Designing a Minibinder for an HTH LytTR-Type Domain

A protein surface rich in arginine and lysine poses a chemical problem: its long, charged side chains are well solvated, and a binder must repay the cost of displacing their water. The target here, an HTH LytTR-type domain-containing protein from Alteromonadaceae, presented such a surface to a 92-residue minibinder. All structures and changes in binding came from computation, not from measurement.

Target sequence: MNKSAQSFVVYKGRSKAVINAQDIIYVRVNGNYLEIHTKESSYLMRKTMKEIETQLAADQFIRIHRSYIVRRSEIHTICRNSLEAKMQNNQRLRIGKKYLKSLPHFHQAESNKMS

Starting binder: NINEEKEEEMVELLSKIQSLINKLMESDDDEEQKILIEKIEELIEKYPDLTSEFSSELEEAKKKIKKNDDDLVEKAQFLIFDVKEEVERRLQ

In silico complex, binder last:
Amino acid sequence: MNKSAQSFVVYKGRSKAVINAQDIIYVRVNGNYLEIHTKESSYLMRKTMKEIETQLAADQFIRIHRSYIVRRSEIHTICRNSLEAKMQNNQRLRIGKKYLKSLPHFHQAESNKMS
Amino acid sequence: NINEEKEEEMVELLSKIQSLINKLMESDDDEEQKILIEKIEELIEKYPDLTSEFSSELEEAKKKIKKNDDDLVEKAQFLIFDVKEEVERRLQ
Repeated sequence: MNKSAQSFVVYKGRSKAVINAQDIIYVRVNGNYLEIHTKESSYLMRKTMKEIETQLAADQFIRIHRSYIVRRSEIHTICRNSLEAKMQNNQRLRIGKKYLKSLPHFHQAESNKMS
Repeated sequence: NINEEKEEEMVELLSKIQSLINKLMESDDDEEQKILIEKIEELIEKYPDLTSEFSSELEEAKKKIKKNDDDLVEKAQFLIFDVKEEVERRLQ
């Protein structure tokens, strides 16, 4: 299955919508729903993080916290001292300690190198 | 009436449990997580004092929380939410 072409049925309010995996920037747990954040809006989906993690392309998305999956290209900076991912839109999402090991391939611009 | 008051107490307890599970999901500190787990277990153990309804779901949630596995904690959250939604539906 081509996970990059995957579509998801989501909700905004009482309305259904269909979004493409390519439009997803990050996923956040919100109670018993996932918030699916795109550039245009956020939507709700009733699915576990484990389930959506298996449906998203691992070369495009990475789980950084028990509560967050993010698009790899949308990460601007990994702040290892504060355990945060700074997103391209300046949001800061927490990185769980156990997920830090999965970040060895993040070579975000060398702007955060120590002098 | 008495049944409505009991169901309101059930919702209040389930809401507290849900709030603590949410905090557990966001916690990055091992000691904080341990404290939250103990508190969640204590609140779940009070649930049978209110009713025997949904007791298997609450025990299942307690077991999942105790393991503190990321997937199991999320499933416990769904269990608690589903029970709370059903009780709230009865109050309407």

The binder engaged the target through its fifth helix, the end of its first helix and adjoining loops. Every mutation was made in the binder, and each mutant was compared with the reference, the best design up to that point.

1. E74P replaced a helix 5 glutamate that lay against target T48 and M49 and hydrogen-bonded to the M49 backbone. The mutation was expected to hurt binding. Proline kept no stable contact with the target; it cannot make that side-chain bond and probably also strained the helix.

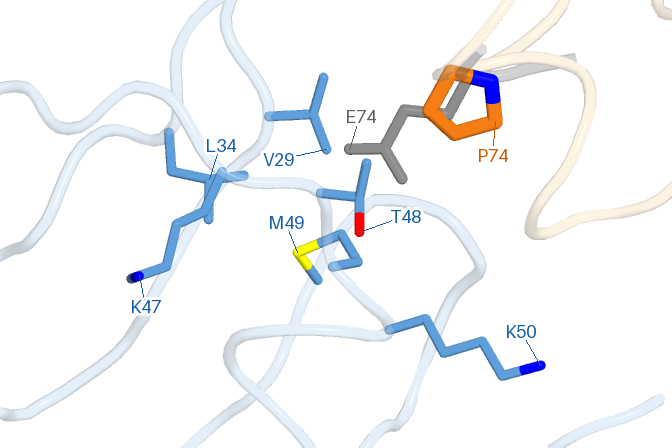
Binder mutation E74P near target T48 and M49, with the old side chain gray, the new one orange and target residues blue. Here and below, any dashes link polar atoms that lie close in one sampled model; the discussion ignores those that don't recur across predictions.

2. D70E lengthened a helix 5 aspartate that formed salt bridges with target R66 and K98 and a hydrogen bond with Y99. Predicted binding suffered. Glutamate preserved these interactions and also reached target R63, but binder M25 lost its packing against R66. The extra length may have disturbed the fit around that arginine.

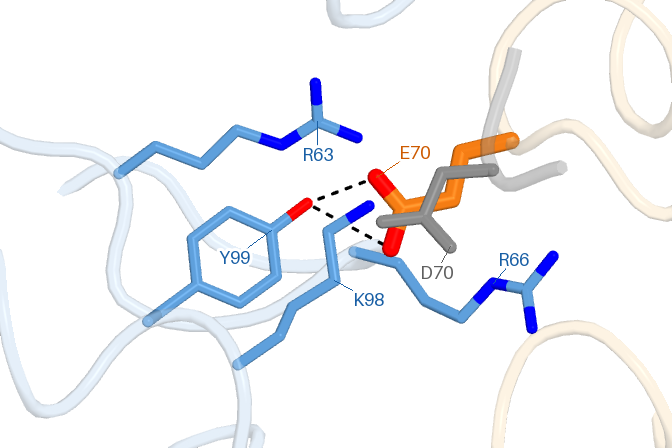
D70E among target R63, R66, K98 and Y99.

3. Q77M altered a helix 5 glutamine resting against target G31. It was expected to make little difference, and the reference stood. Methionine only grazed G31 and N32, so its greater hydrophobicity apparently found little to act on.

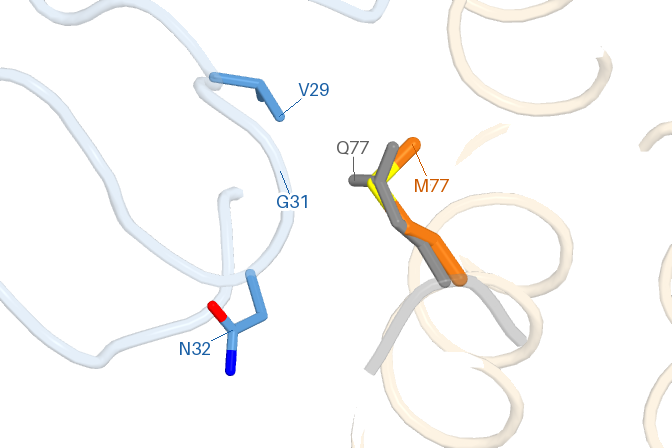
Q77M beside target V29, G31 and N32.

4. F81Y added a hydroxyl to a helix 5 phenylalanine that leaned on target N32. This was expected to help, and the mutant became the reference. Tyrosine contacted G31 as well as N32, suggesting that a longer aromatic side chain with a polar tip covered this loop better.

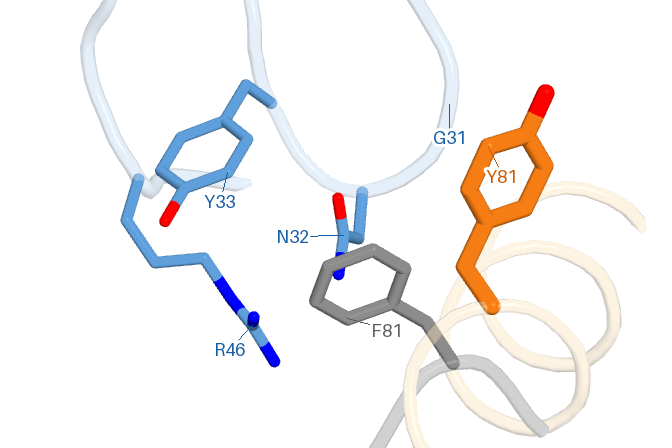
F81Y with target G31, N32, Y33 and R46.

5. Y81H put a smaller ring in place of that tyrosine on target G31 and N32. The model indicated that it would hurt. Histidine hydrogen-bonded to N32 but no longer reached G31, and the new bond seemingly did not make up for the smaller packing surface.

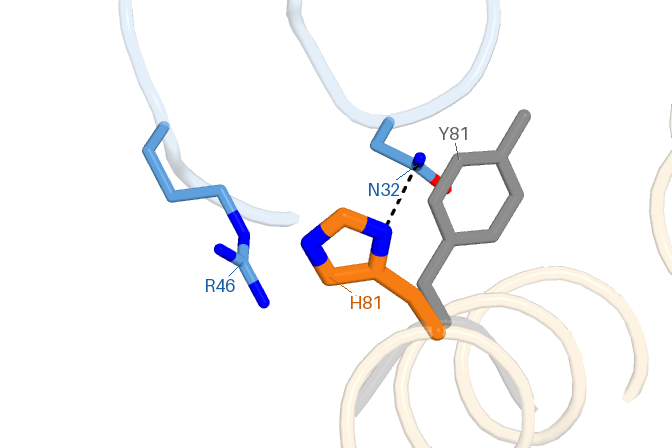
Y81H near target N32 and R46, with the old binder overlaid on the new pose.

6. Q33R changed a helix 2 glutamine that just brushed target R66. Binding was expected to suffer. The arginine brought positive charge close to R66, a plausible source of repulsion. Binder D70 also lost its hydrogen bond to target Y99, and binder Q77 its contact with G31.

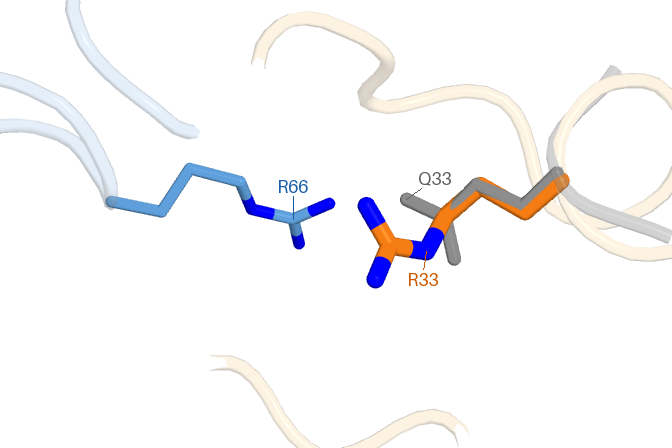
Q33R beside target R66, with the old binder overlaid on the new pose.

7. D82M removed a helix 5 aspartate that paired with target R46 and hydrogen-bonded to N32. The mutation was expected to hurt badly. The mutant could not be placed on the target with confidence, so its contacts were uncertain, but methionine can supply neither the charge nor a comparable hydrogen bond.

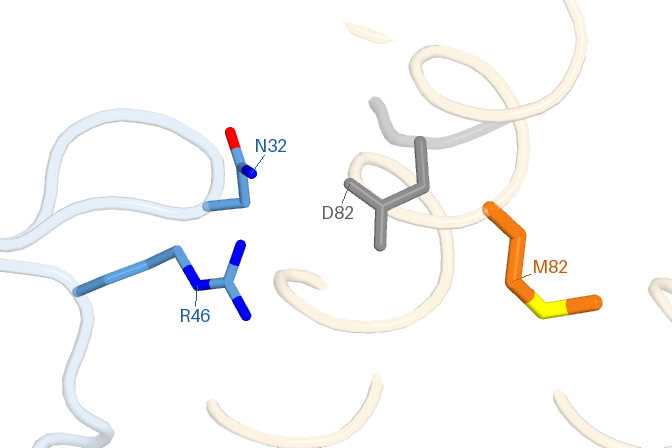
D82M near target N32 and R46.

8. S27R enlarged a loop serine that made only glancing contact with target H65. An expected improvement made this mutant the reference, now carrying F81Y and S27R. The arginine merely skimmed target R94, and the contacts did not explain the gain.

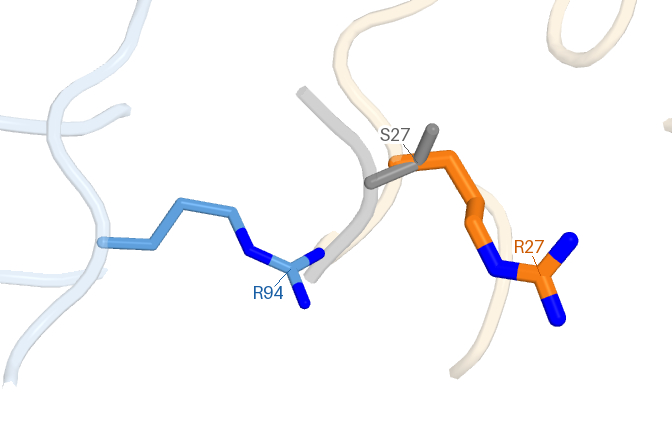
S27R beside target R94.

9. L24I exchanged isomers in helix 1, where the leucine's backbone hydrogen-bonded to target R66. Predicted binding fell sharply. The bond survived, leaving no explanation at the interface. Isoleucine branches closer to the backbone and may have fitted the binder's own helix poorly.

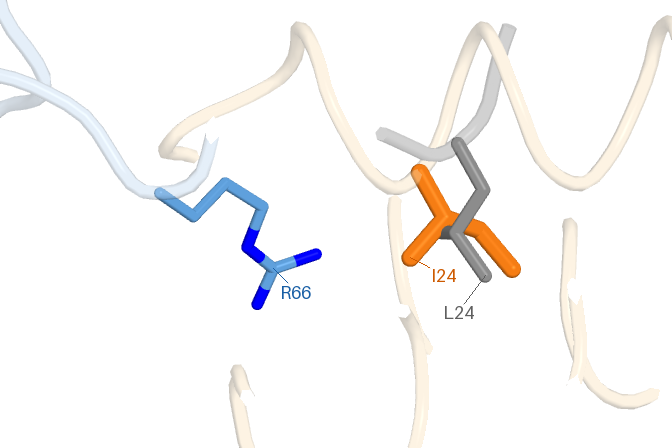
L24I near target R66.

10. E74L made a nonpolar residue of the glutamate that bonded to the target's M49 backbone and, in this reference, touched V29, T48 and M49. It was expected to hurt severely. Leucine still contacted V29 and M49 but probably left the backbone group shielded without a partner. Binder L24 also lost its bond to R66, and binder F78 its contact with K47.

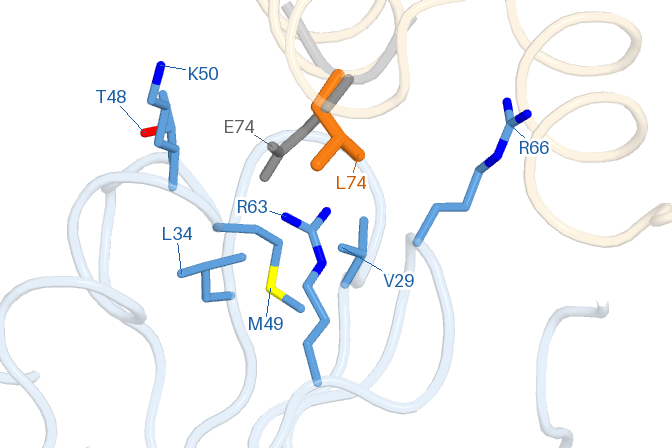
E74L amid target V29, L34, T48, M49 and R66.

11. Y81I substituted a branched aliphatic side chain for the tyrosine lying on target G31 and N32. A large loss of binding was predicted. Isoleucine touched both residues, although binder E85 lost a hydrogen bond to N32. Contact alone seemed insufficient, perhaps because a flat ring suits this loop better.

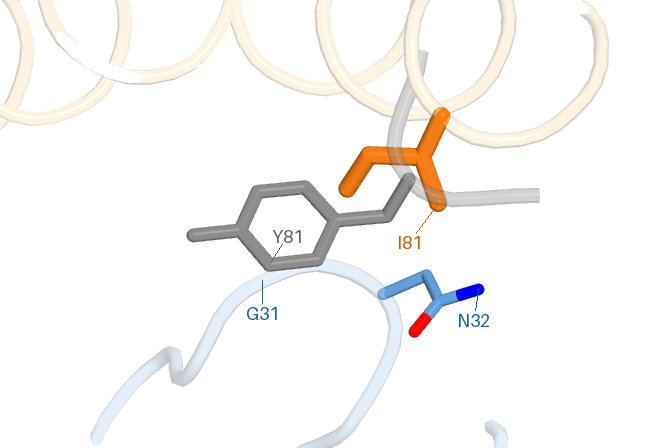
Y81I beside target G31 and N32.

12. E74T shortened the glutamate that met target V29, T48 and the M49 backbone. It was expected neither to help nor to hurt, and was not kept. Threonine scarcely reached V29 and R66. Binder M25 left V29, while binder Q77 gained a hydrogen bond to the G31 backbone and F78 met target Y33. These gains may have offset the losses, and a small polar residue would shield M49 less than leucine did.

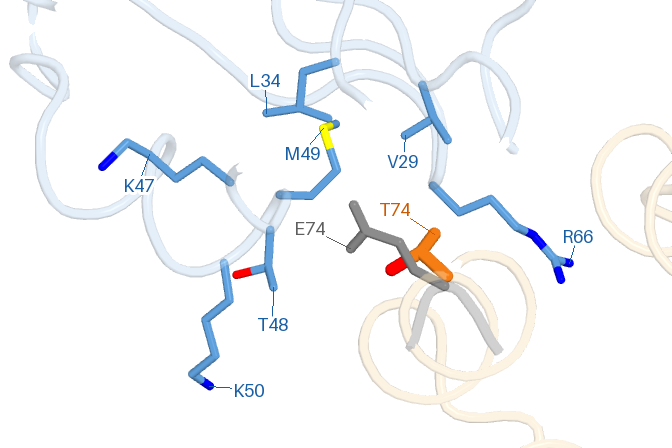
E74T with target V29, T48, M49 and R66.

13. Y81K exchanged the tyrosine on target G31 and N32 for a flexible cation. The expected harm was large. Lysine gave up the ring's packing and sat near target R46, which probably repelled it. Binder Q77 and F78 both lost contact with G31, and although binder D28 gained a salt bridge to R94, D71 lost one to R63.

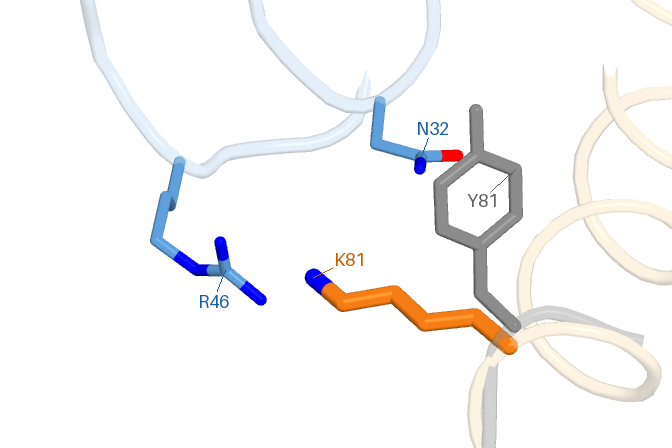
Y81K near target N32 and R46, with the old binder overlaid on the new pose.

14. E74Q neutralized the glutamate that contacted target V29 and T48 and bonded to the M49 backbone. The mutation was expected to help and joined F81Y and S27R in the reference. Glutamine retained that bond and the T48 contact, probably at a lower cost in desolvation than a charged group. Binder D71 gained a hydrogen bond to T48 but lost its salt bridge to R63, while F78 and Y81 slipped off G31.

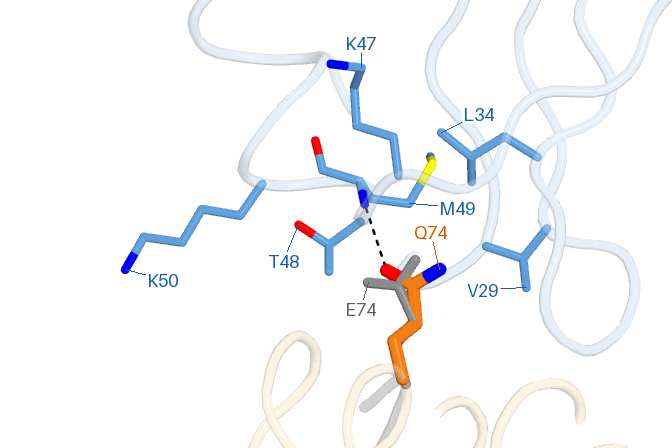
E74Q near target V29, T48 and M49.

15. D70Y placed an aromatic ring where aspartate paired with target R66 and K98 and bonded to Y99. By prediction, this hurt greatly. Tyrosine lay against V29, M49 and R66 and hydrogen-bonded to S67, but the salt bridges vanished, as did contacts from binder M25, D28 and N68. Together with D70E, this suggested a need for both negative charge and small size.

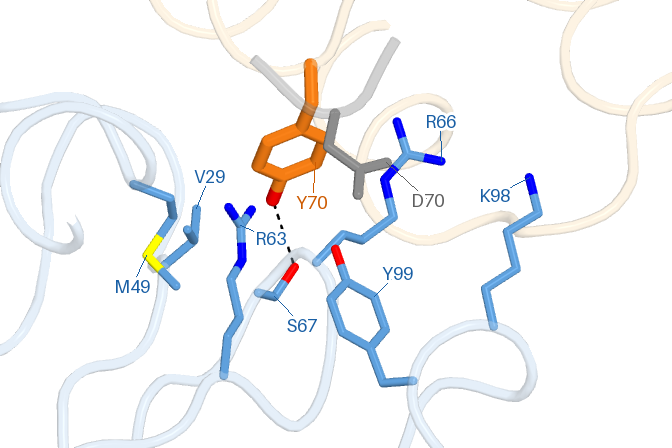
D70Y among target V29, M49, R66, S67, K98 and Y99.

16. Q33R again replaced the glutamine at the fringe of target R66, now in a binder containing S27R and E74Q. Here it was expected to help, and it was kept. The arginine packed against R66 despite their like charges. Binder D28 gained a salt bridge to R66 and a hydrogen bond to the K97 backbone, and the R27 backbone bonded to R66, while L24, M25 and D28 each gave up an earlier interaction. The rearranged loop may have offset the repulsion, though neither intervening mutation could be credited alone.

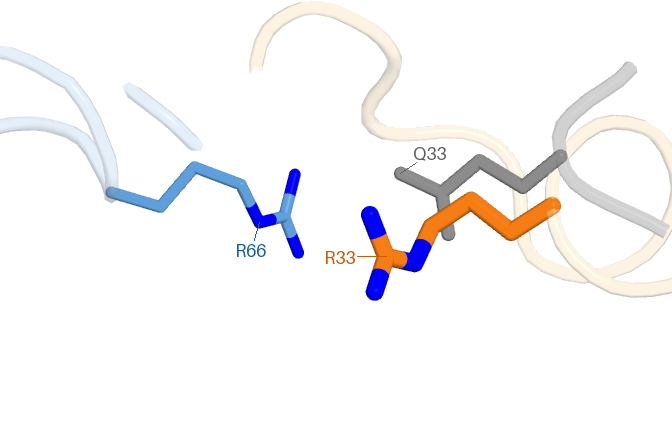
Q33R beside target R66.

The best design combined S27R, Q33R, E74Q and F81Y. It was predicted to bind far better than the starting binder, with a confidently modelled interface.

Final binder: NINEEKEEEMVELLSKIQSLINKLMERDDDEERKILIEKIEELIEKYPDLTSEFSSELEEAKKKIKKNDDDLVQKAQFLIYDVKEEVERRLQ

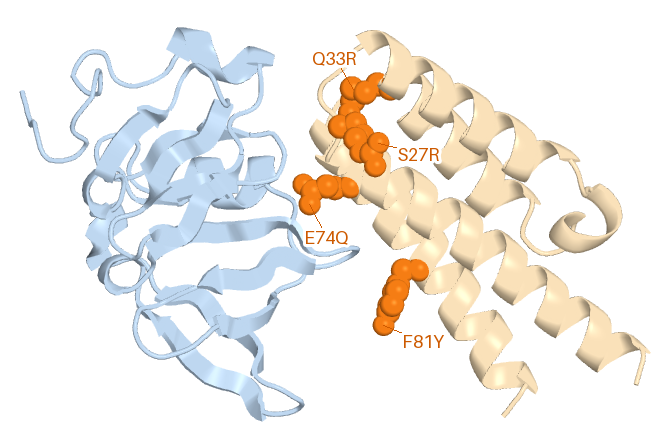
The final complex, with the target pale blue, the binder pale orange and side chains that differ from the start as orange spheres.

For this target, the predictions favored aspartate at binder position 70, facing target R66 and K98, and at 82, facing R46. Between them, position 74 did best with a neutral amide bonded to the M49 backbone, and 81 with a large aromatic ring, preferably tyrosine, against N32. Binder F78 on the target's R46–T48 loop and residues 25–28 along H65–S67 and R94–K97 carried much of the remaining interface, although of these only position 27 was varied. Arginine was favored there for unclear reasons, and at 33 only in the later background. The predictions argued against longer side chains at 70, methionine at 82, proline or leucine at 74, histidine, isoleucine or lysine at 81, and isoleucine at 24.